# A nanobody against a MoaD family protein

The surface this nanobody covers on its target, a MoaD family protein from Thermoprotei, runs from a short helix, across exposed strands and their neighboring loops, to a tail ending in two glycines. The structures and binding effects described here are all computed, and none has been measured.

Target sequence: MNRSVKVKIKVYMTLPETLGWKEKIIELPRDKSTFRDLLDKLEDIKKIKDDLEKKGWRLIILVNGKHIEFLNGMDTVLNDGDEIAIFPPAAGG

Starting nanobody: QVQLQESGGGLVQAGGSLRLSCAVSGITISNYHMYWYRQAPGKQRELVAIIMDAGMTLYADSAKGRFTISRDNTKNTVYLQMDNLKPEDTAVYYCNANSYLGDYWGQGTQVTVSS

Predicted starting complex, target first:
Amino acid sequence: MNRSVKVKIKVYMTLPETLGWKEKIIELPRDKSTFRDLLDKLEDIKKIKDDLEKKGWRLIILVNGKHIEFLNGMDTVLNDGDEIAIFPPAAGG
Amino acid sequence: QVQLQESGGGLVQAGGSLRLSCAVSGITISNYHMYWYRQAPGKQRELVAIIMDAGMTLYADSAKGRFTISRDNTKNTVYLQMDNLKPEDTAVYYCNANSYLGDYWGQGTQVTVSS
Repeated sequence: MNRSVKVKIKVYMTLPETLGWKEKIIELPRDKSTFRDLLDKLEDIKKIKDDLEKKGWRLIILVNGKHIEFLNGMDTVLNDGDEIAIFPPAAGG
Repeated sequence: QVQLQESGGGLVQAGGSLRLSCAVSGITISNYHMYWYRQAPGKQRELVAIIMDAGMTLYADSAKGRFTISRDNTKNTVYLQMDNLKPEDTAVYYCNANSYLGDYWGQGTQVTVSS
């Protein structure tokens, strides 16, 4: 009986140094398995995302290689085995 | 004095092609993630395509296989080649540059696809 989903989150570039981790596996209840629900378990990512967005800067967030804005954004439903990739804003020159 | 100027829009029949350009001054586009968004009347703006600062490209499902984002760093210009256009592609198309250095938007170019 699968009452949960497991997702893998990888953070890239400058984010591992900022966060202190590169990769996590997070388990979500099947009835609470949106990207929003994932962020509720990742307070460090949630804070960074909120802080950047206040300045107009955006993370790039991919679900299985697709940008989350191509899906349902924060309400994107996650499935067991999904892989989330998170990239910082462009560093600039 | 950062400026993003879209051009290349217009009226085209379904099945046709257009190439949009976003000529950029005041910043160097290779230091930014460059985006194309579109907005149809009465609808929310939607992301169409991205070319990341390192050159990786990403597409909406509605655009994949029909649209190609590219850039010419020597002309500081981003392009959106749009092929096999459909009436549902009718929208104002906006160019956007985003990085830790800023968030800049163009004023948009109208694309109208008639059946």

Numbering is sequential along each chain, with no antibody scheme applied. At the start, the binder's CDR2 and nearby framework cover the target's Lys66 to Phe70, while CDR1 and CDR3 lie along target Trp57 and Arg58 and the tail from Pro89 onward. Each trial makes replacements in the incumbent, the best design so far, and is compared with it.

## The base of the tail and its neighbors

Trial 1 combines H33F/Y59W, and the variant is expected to be a much weaker binder. The binder's His33 rests against target Ile60, Pro89 and Ala90 and hydrogen-bonds to the Ala90 backbone, while binder Tyr59 only grazes target Phe70. Phenylalanine cannot make that bond, which may matter, but the variant has no reliable placement to inspect.

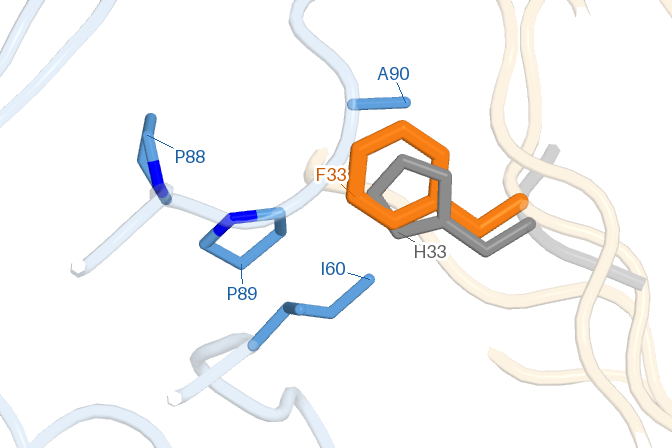
H33F beside target Ile60, Pro88, Pro89 and Ala90, with the old side chain gray, the new one orange and target residues blue. Here and below, any dashes link polar atoms that lie close in one sampled model; only those that persist from model to model count as bonds in the text.

With N98D/S99I/G102L, trial 2 is also predicted to bind far more weakly. The binder's Asn98 hydrogen-bonds to the backbone of target Gly56 and Arg58, and binder Ser99 and Gly102 lie by target Trp57. Aspartate lacks the amide's hydrogen-bond donor, and the other replacements add bulk. The complex is too uncertain to separate these effects.

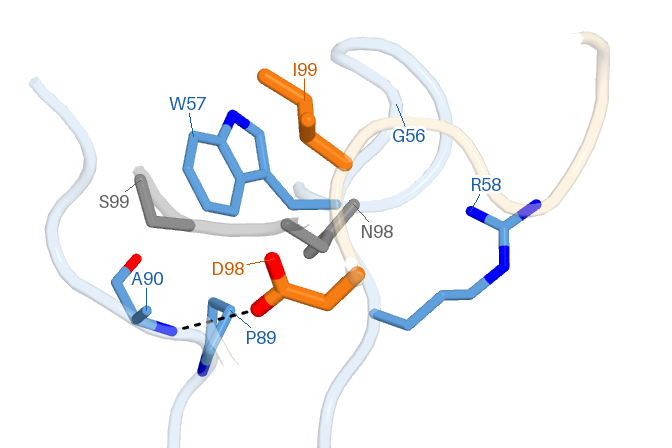
N98D/S99I with target Gly56, Trp57, Arg58, Pro89 and Ala90.

Trial 3, N31Y/I50H, yields what should be a much weaker binder. The binder's Asn31 touches target Gly92, and its Ile50 touches target His67. Rings may fit poorly at these sites, though no dependable pose confirms it.

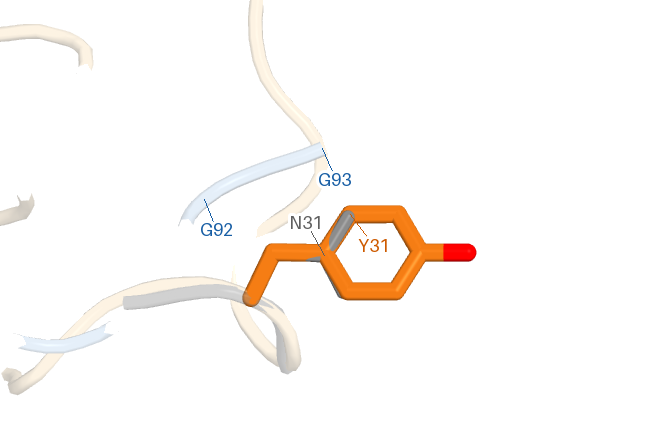
N31Y next to target Gly92 and Gly93.

Trial 4 introduces H33Y/L58D/Y59L and is expected to give a stronger binder, which becomes the incumbent. The binder's Tyr33 keeps the histidine's packing but hydrogen-bonds to the backbone of target Pro88 instead of Ala90. Binder Asp58 still touches target Phe70 and adds a salt bridge to Lys66 and a bond to the His67 backbone. Binder Leu59 reaches target Lys66 through its own backbone, and binder Tyr37 gains a bond to target Arg58. The new polar pairings plausibly help, though no single replacement can be credited.

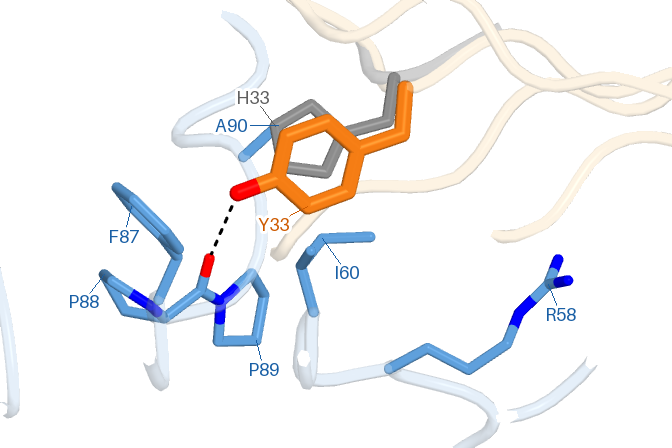
H33Y among target Arg58, Ile60, Phe87, Pro88, Pro89 and Ala90.

## CDR3 along the target's Trp57 and Arg58

In trial 5, N96I/S99I/Y100F, predicted binding weakens sharply. Isoleucine cannot reproduce the side-chain bond from binder Asn96 to target Arg58, and it adds a branched group where binder Ser99 meets target Ala90. Binder Tyr100, lying against target Trp57 and Pro89, loses its hydroxyl. The new contacts cannot be modelled with confidence.

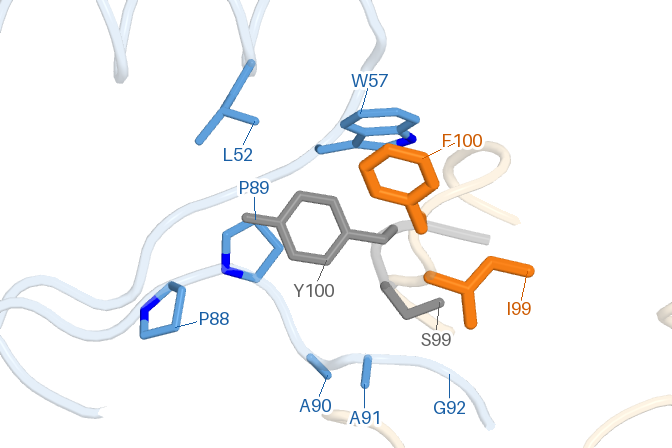
Y100F/S99I, overlaid on the earlier pose, with target Leu52, Trp57 and Pro88 to Gly92.

Trial 6 tries D58M/Y100S/D103N, and a much weaker binder is expected. This removes the charges pairing binder Asp58 with target Lys66 and binder Asp103 with target Arg58, along with the ring at binder position 100. Any of these losses could explain why the prediction finds no settled arrangement.

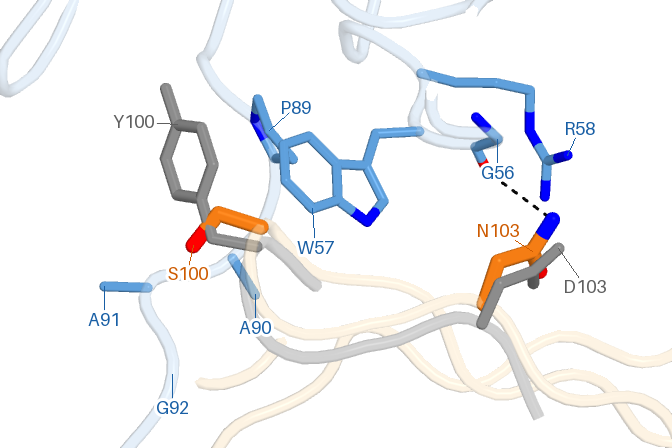
Y100S/D103N near target Gly56 to Arg58 and Pro89 to Gly92.

D58Y/Y100L/D103N, in trial 7, likewise gives a far weaker predicted binder with no trustworthy pose. Leucine offers target Trp57 more nonpolar surface than serine does, but both aspartates are again gone, so this says little about position 100 alone.

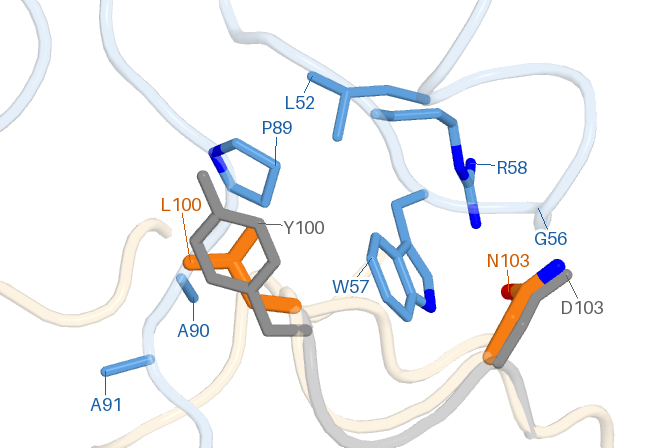
Y100L/D103N, overlaid on the earlier pose, near target Leu52, Trp57, Arg58 and Pro89.

## The glycine tail and the Lys66 loop

Trial 8 makes N31G/Y33W/D58N, and the result is expected to be a weaker binder. The binder's Gly31 keeps a backbone bond to target Gly92 but gives up the asparagine's packing against the tail. Binder Trp33 preserves the tyrosine's contacts and also reaches target Met13. Binder Asn58 bonds to the backbone of target Gly65 and His67 but cannot form the Lys66 salt bridge, and binder Tyr37 lets go of target Arg58. The added contacts apparently do not offset the losses.

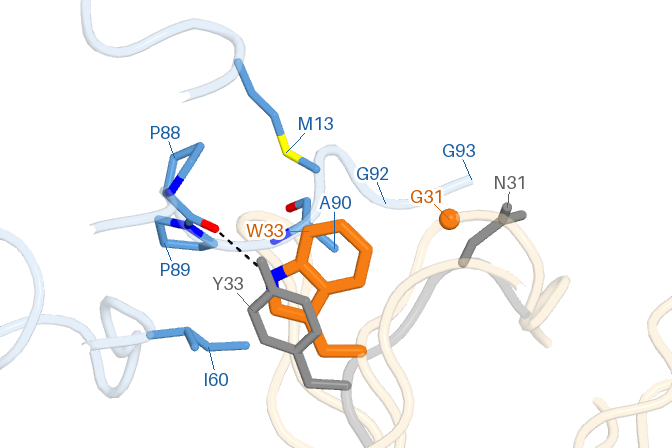
Y33W/N31G with target Met13, Ile60, Pro88 to Ala90, Gly92 and Gly93.

For trial 9, D53S/L101S, the expectation is a stronger binder, and it takes over as incumbent. The binder's Ser53 largely withdraws from target Ala90, which the aspartate touched. Binder Ser101 stays against target Gly92, as leucine did, and adds a hydrogen bond to the Gly93 backbone. Binder Tyr32 now bonds there too. Glycines offer little but backbone, so polar partners may suit this tail.

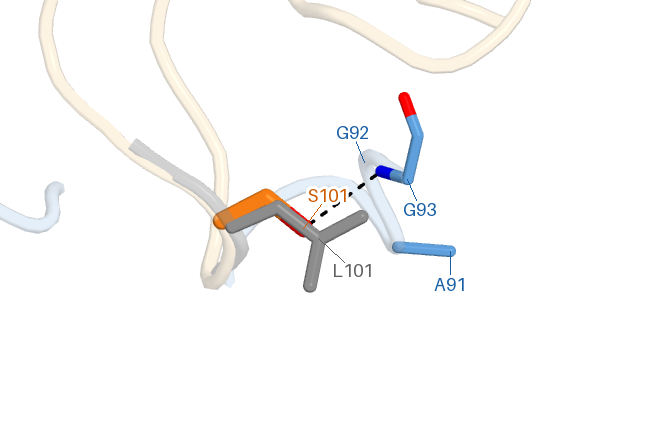
L101S beside target Ala91, Gly92 and Gly93.

Trial 10 brings M34V/L59Y/S101G, which is predicted to bind more strongly and becomes the incumbent. Binder position 34 has no stable target contact before or after, and the restored Tyr59 keeps the backbone bond to target Lys66. Binder Gly101 gives up the serine's tail contacts and only brushes target Trp57. Meanwhile, binder Thr28 gains a backbone bond to target Gly93, binder Tyr32 settles against that residue, and binder Ile50 regains contact with target Phe70. The serine's bond is evidently dispensable here, perhaps because CDR1 takes up more of the tail.

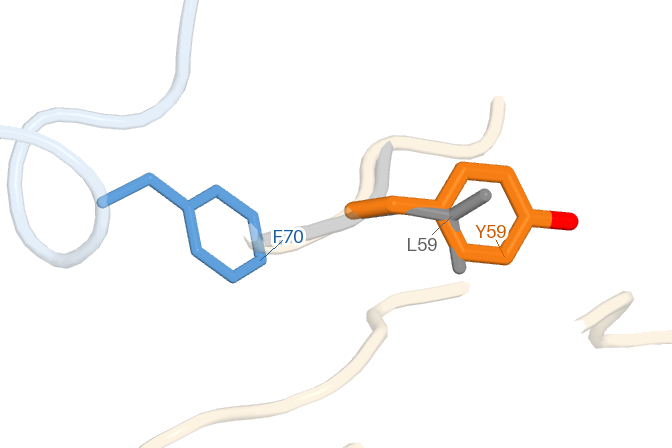
L59Y near target Phe70.

## Across the face from Phe70 to the tail

Trial 11, Y32W/I50Y/N96Y, is expected to be a much weaker binder. The binder's Trp32 still bonds to target Gly93 but no longer lies against it, while binder Tyr50 adds target His67 to the Phe70 contact. Binder Tyr96 loses the asparagine's bond to target Arg58, and that arginine also parts from binder Tyr35 and Asp103. Binder Asp58 loses its bond to target His67. Disruption around the arginine is a plausible cause, despite new backbone bonds from CDR3 to target Trp57.

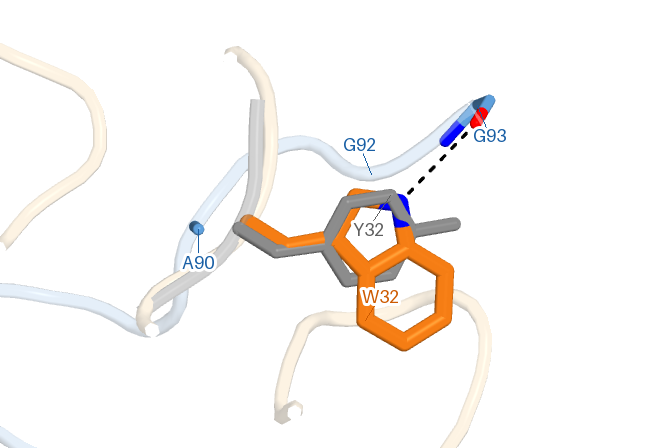
Y32W beside target Ala90, Gly92 and Gly93.

T28I/Y33F/Y100V makes trial 12 a far weaker binder in the prediction. The binder's Ile28 leaves target Gly93, and binder Phe33 loses both the bond to target Pro88 and contact with Pro89. Binder Val100 retains its backbone bond to target Ala90 and gains one to Trp57, but lacks the tyrosine's packing against Leu52, Trp57 and Pro88. Binder Asn31 and Tyr32 also lose their bonds to the tail, which appears loosened along its length.

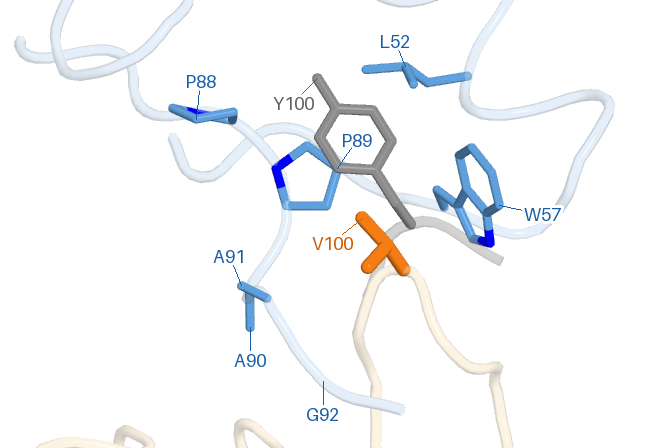
Y100V with target Leu52, Trp57 and Pro88 to Gly92.

Trial 13 tests I27R/I50R/Y59I, and expected binding falls steeply. The binder's Ile27 has only a glancing contact with target Gly93, and its Tyr59 bonds through backbone. Arginine at binder position 50 puts a long, charged chain where isoleucine meets target Phe70. That looks unfavorable, but the variant's placement is too uncertain to check.

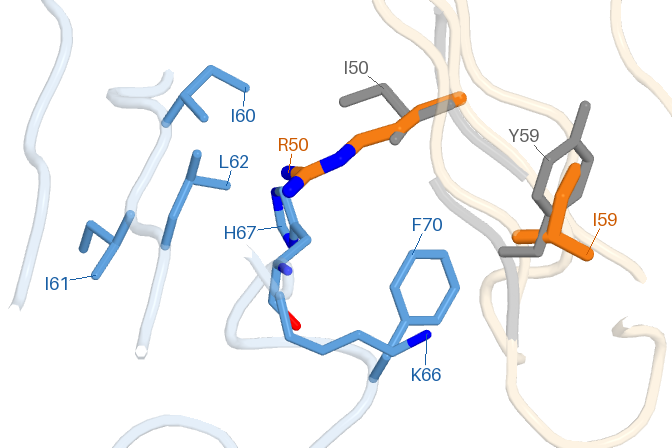
I50R/Y59I, overlaid on the earlier pose, near target Ile60 to Leu62, Lys66, His67 and Phe70.

A much weaker binder is expected from S53E/Y59W/G101D in trial 14. The binder's Glu53 makes fuller contact with target Ala90, its Trp59 keeps the backbone bond to target Lys66, and its Asp101 touches target Gly92 and bonds to Gly93. Binder Met52 loses target Phe87, but the contacts hardly explain so large a drop. Added negative charge near the target's terminal carboxylate is one possibility.

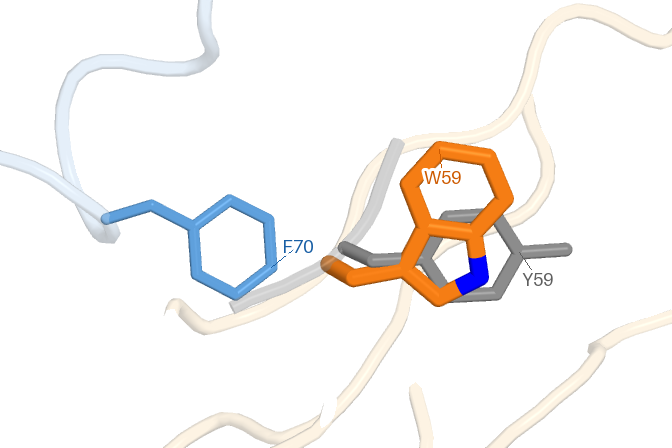
Y59W near target Phe70.

## The Trp57 patch and the residues around Arg58

Trial 15, Y59I/Y100R/G101K, should be a weaker binder. The binder's Ile59 preserves the backbone bond to target Lys66, and its Lys101 reaches target Gly92. Binder Arg100 keeps the backbone bond to target Ala90, adds one to Trp57, and lies along Trp57 and Pro89, but misses Leu52 and Pro88. Its long chain seems to imitate the ring only partly. Binder Ile50 also shifts from target Phe70 to His67.

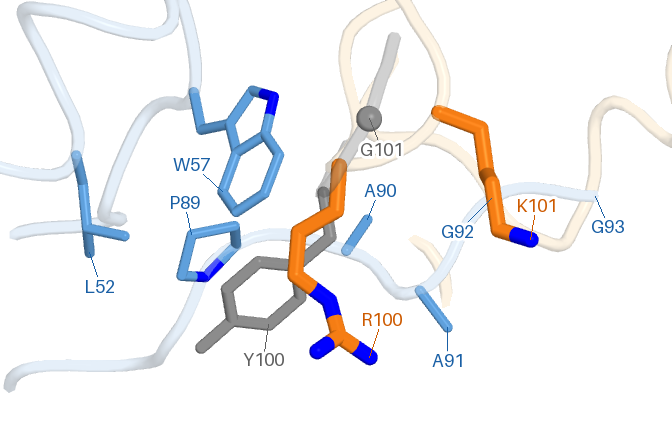
Y100R/G101K with target Leu52, Trp57 and Pro89 to Gly93.

With N96Y/D103Y, trial 16 is predicted to be a much weaker binder. Both original side chains engage target Arg58, Asn96 through a hydrogen bond and Asp103 through a salt bridge. No credible complex emerges, but since both replacements affect the same partner, the result suggests that this arginine prefers compact polar and acidic groups.

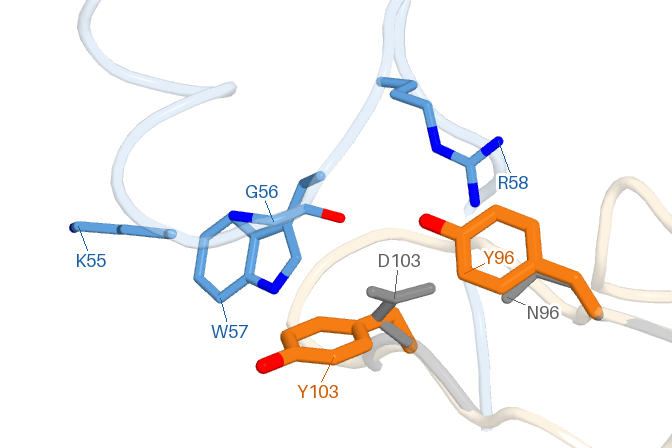
D103Y/N96Y, overlaid on the earlier pose, beside target Lys55, Gly56, Trp57 and Arg58.

Trial 17 pairs Y100F/G101E, and the variant is expected to bind far more weakly. The binder's Phe100 keeps most of the tyrosine's contacts, apart from target Pro88. Binder Glu101 touches target Gly92 and bonds to Gly93, while binder Tyr32 loses its hold on Gly93. The glutamate may compete with CDR1 for the tail, though the missing hydroxyl could also contribute.

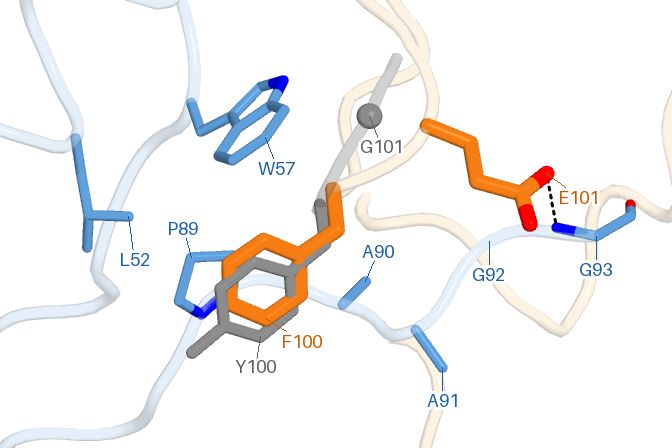
Y100F/G101E with target Leu52, Trp57 and Pro89 to Gly93.

In trial 18, I50P/S99N, the prediction is again a much weaker binder. The binder's Ile50 meets target Phe70, and its Ser99 meets target Ala90. Proline could distort the binder's strand, and asparagine could crowd the tail, but there is no reliable structure to decide between them.

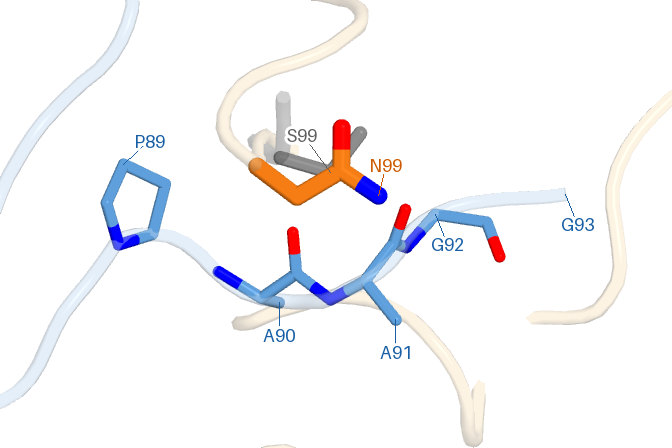
S99N, overlaid on the earlier pose, beside target Pro89 to Gly93.

Trial 19 combines Y35W/S99R/D103E, for a binder expected to be far weaker. The binder's Tyr35 lies against target Arg58, which also pairs with binder Asp103. Glutamate preserves the charge but lengthens the reach, and the other two replacements add bulk. Crowding is plausible, although the pose remains unresolved.

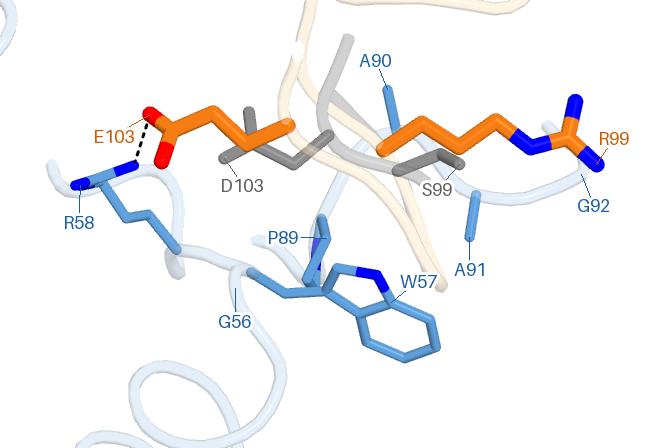
S99R/D103E near target Gly56 to Arg58 and Pro89 to Gly92.

## What this target wants

The best design is that of trial 10. It carries H33Y/M34V/D53S/L58D/L101G relative to the start, has a confidently modelled interface, and is expected to be a much stronger binder than the starting nanobody.

Final sequence: QVQLQESGGGLVQAGGSLRLSCAVSGITISNYYVYWYRQAPGKQRELVAIIMSAGMTDYADSAKGRFTISRDNTKNTVYLQMDNLKPEDTAVYYCNANSYGGDYWGQGTQVTVSS

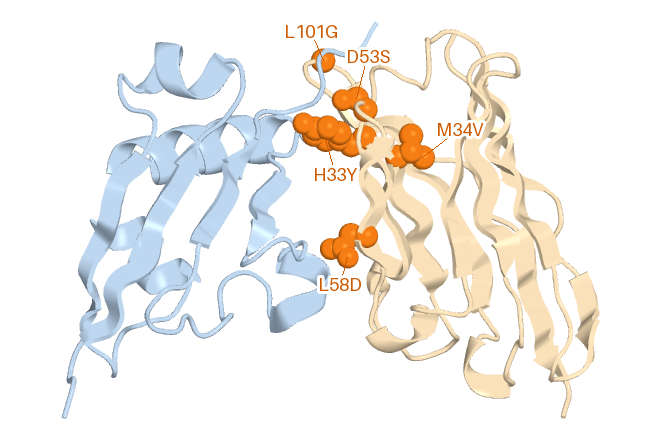
The whole final complex, with the target pale blue, the binder pale orange and side chains that differ from the start as orange spheres.

Because every trial changes several residues, preferences at single positions are inferences. Around target Arg58, the predictions favor the binder's compact, polar Asn96 and Asn98, acidic Asp103, and Tyr35 and Tyr37. At target Lys66 they favor aspartates at binder positions 58 and 61, with nonpolar Leu47, Ile50 and Ala60 covering target Phe70.

At the base of the tail, they favor a ring that can donate a hydrogen bond at binder position 33, with Met52 alongside covering target Ile60 and Phe87. Tyrosine is preferred at binder position 100, where it spans target Leu52, Trp57, Pro88 and Pro89. The terminal glycines are held by the backbone of binder Thr28 and Asn31 and by Tyr32, with small residues favored at binder positions 53, 99 and 101.

The predictions argue against removing the salt bridges, adding bulk around target Arg58, replacing binder Ile50 or Tyr100, or placing charge at binder position 101. Extra contacts alone are a poor guide, since several variants gain them and are still expected to be weaker binders.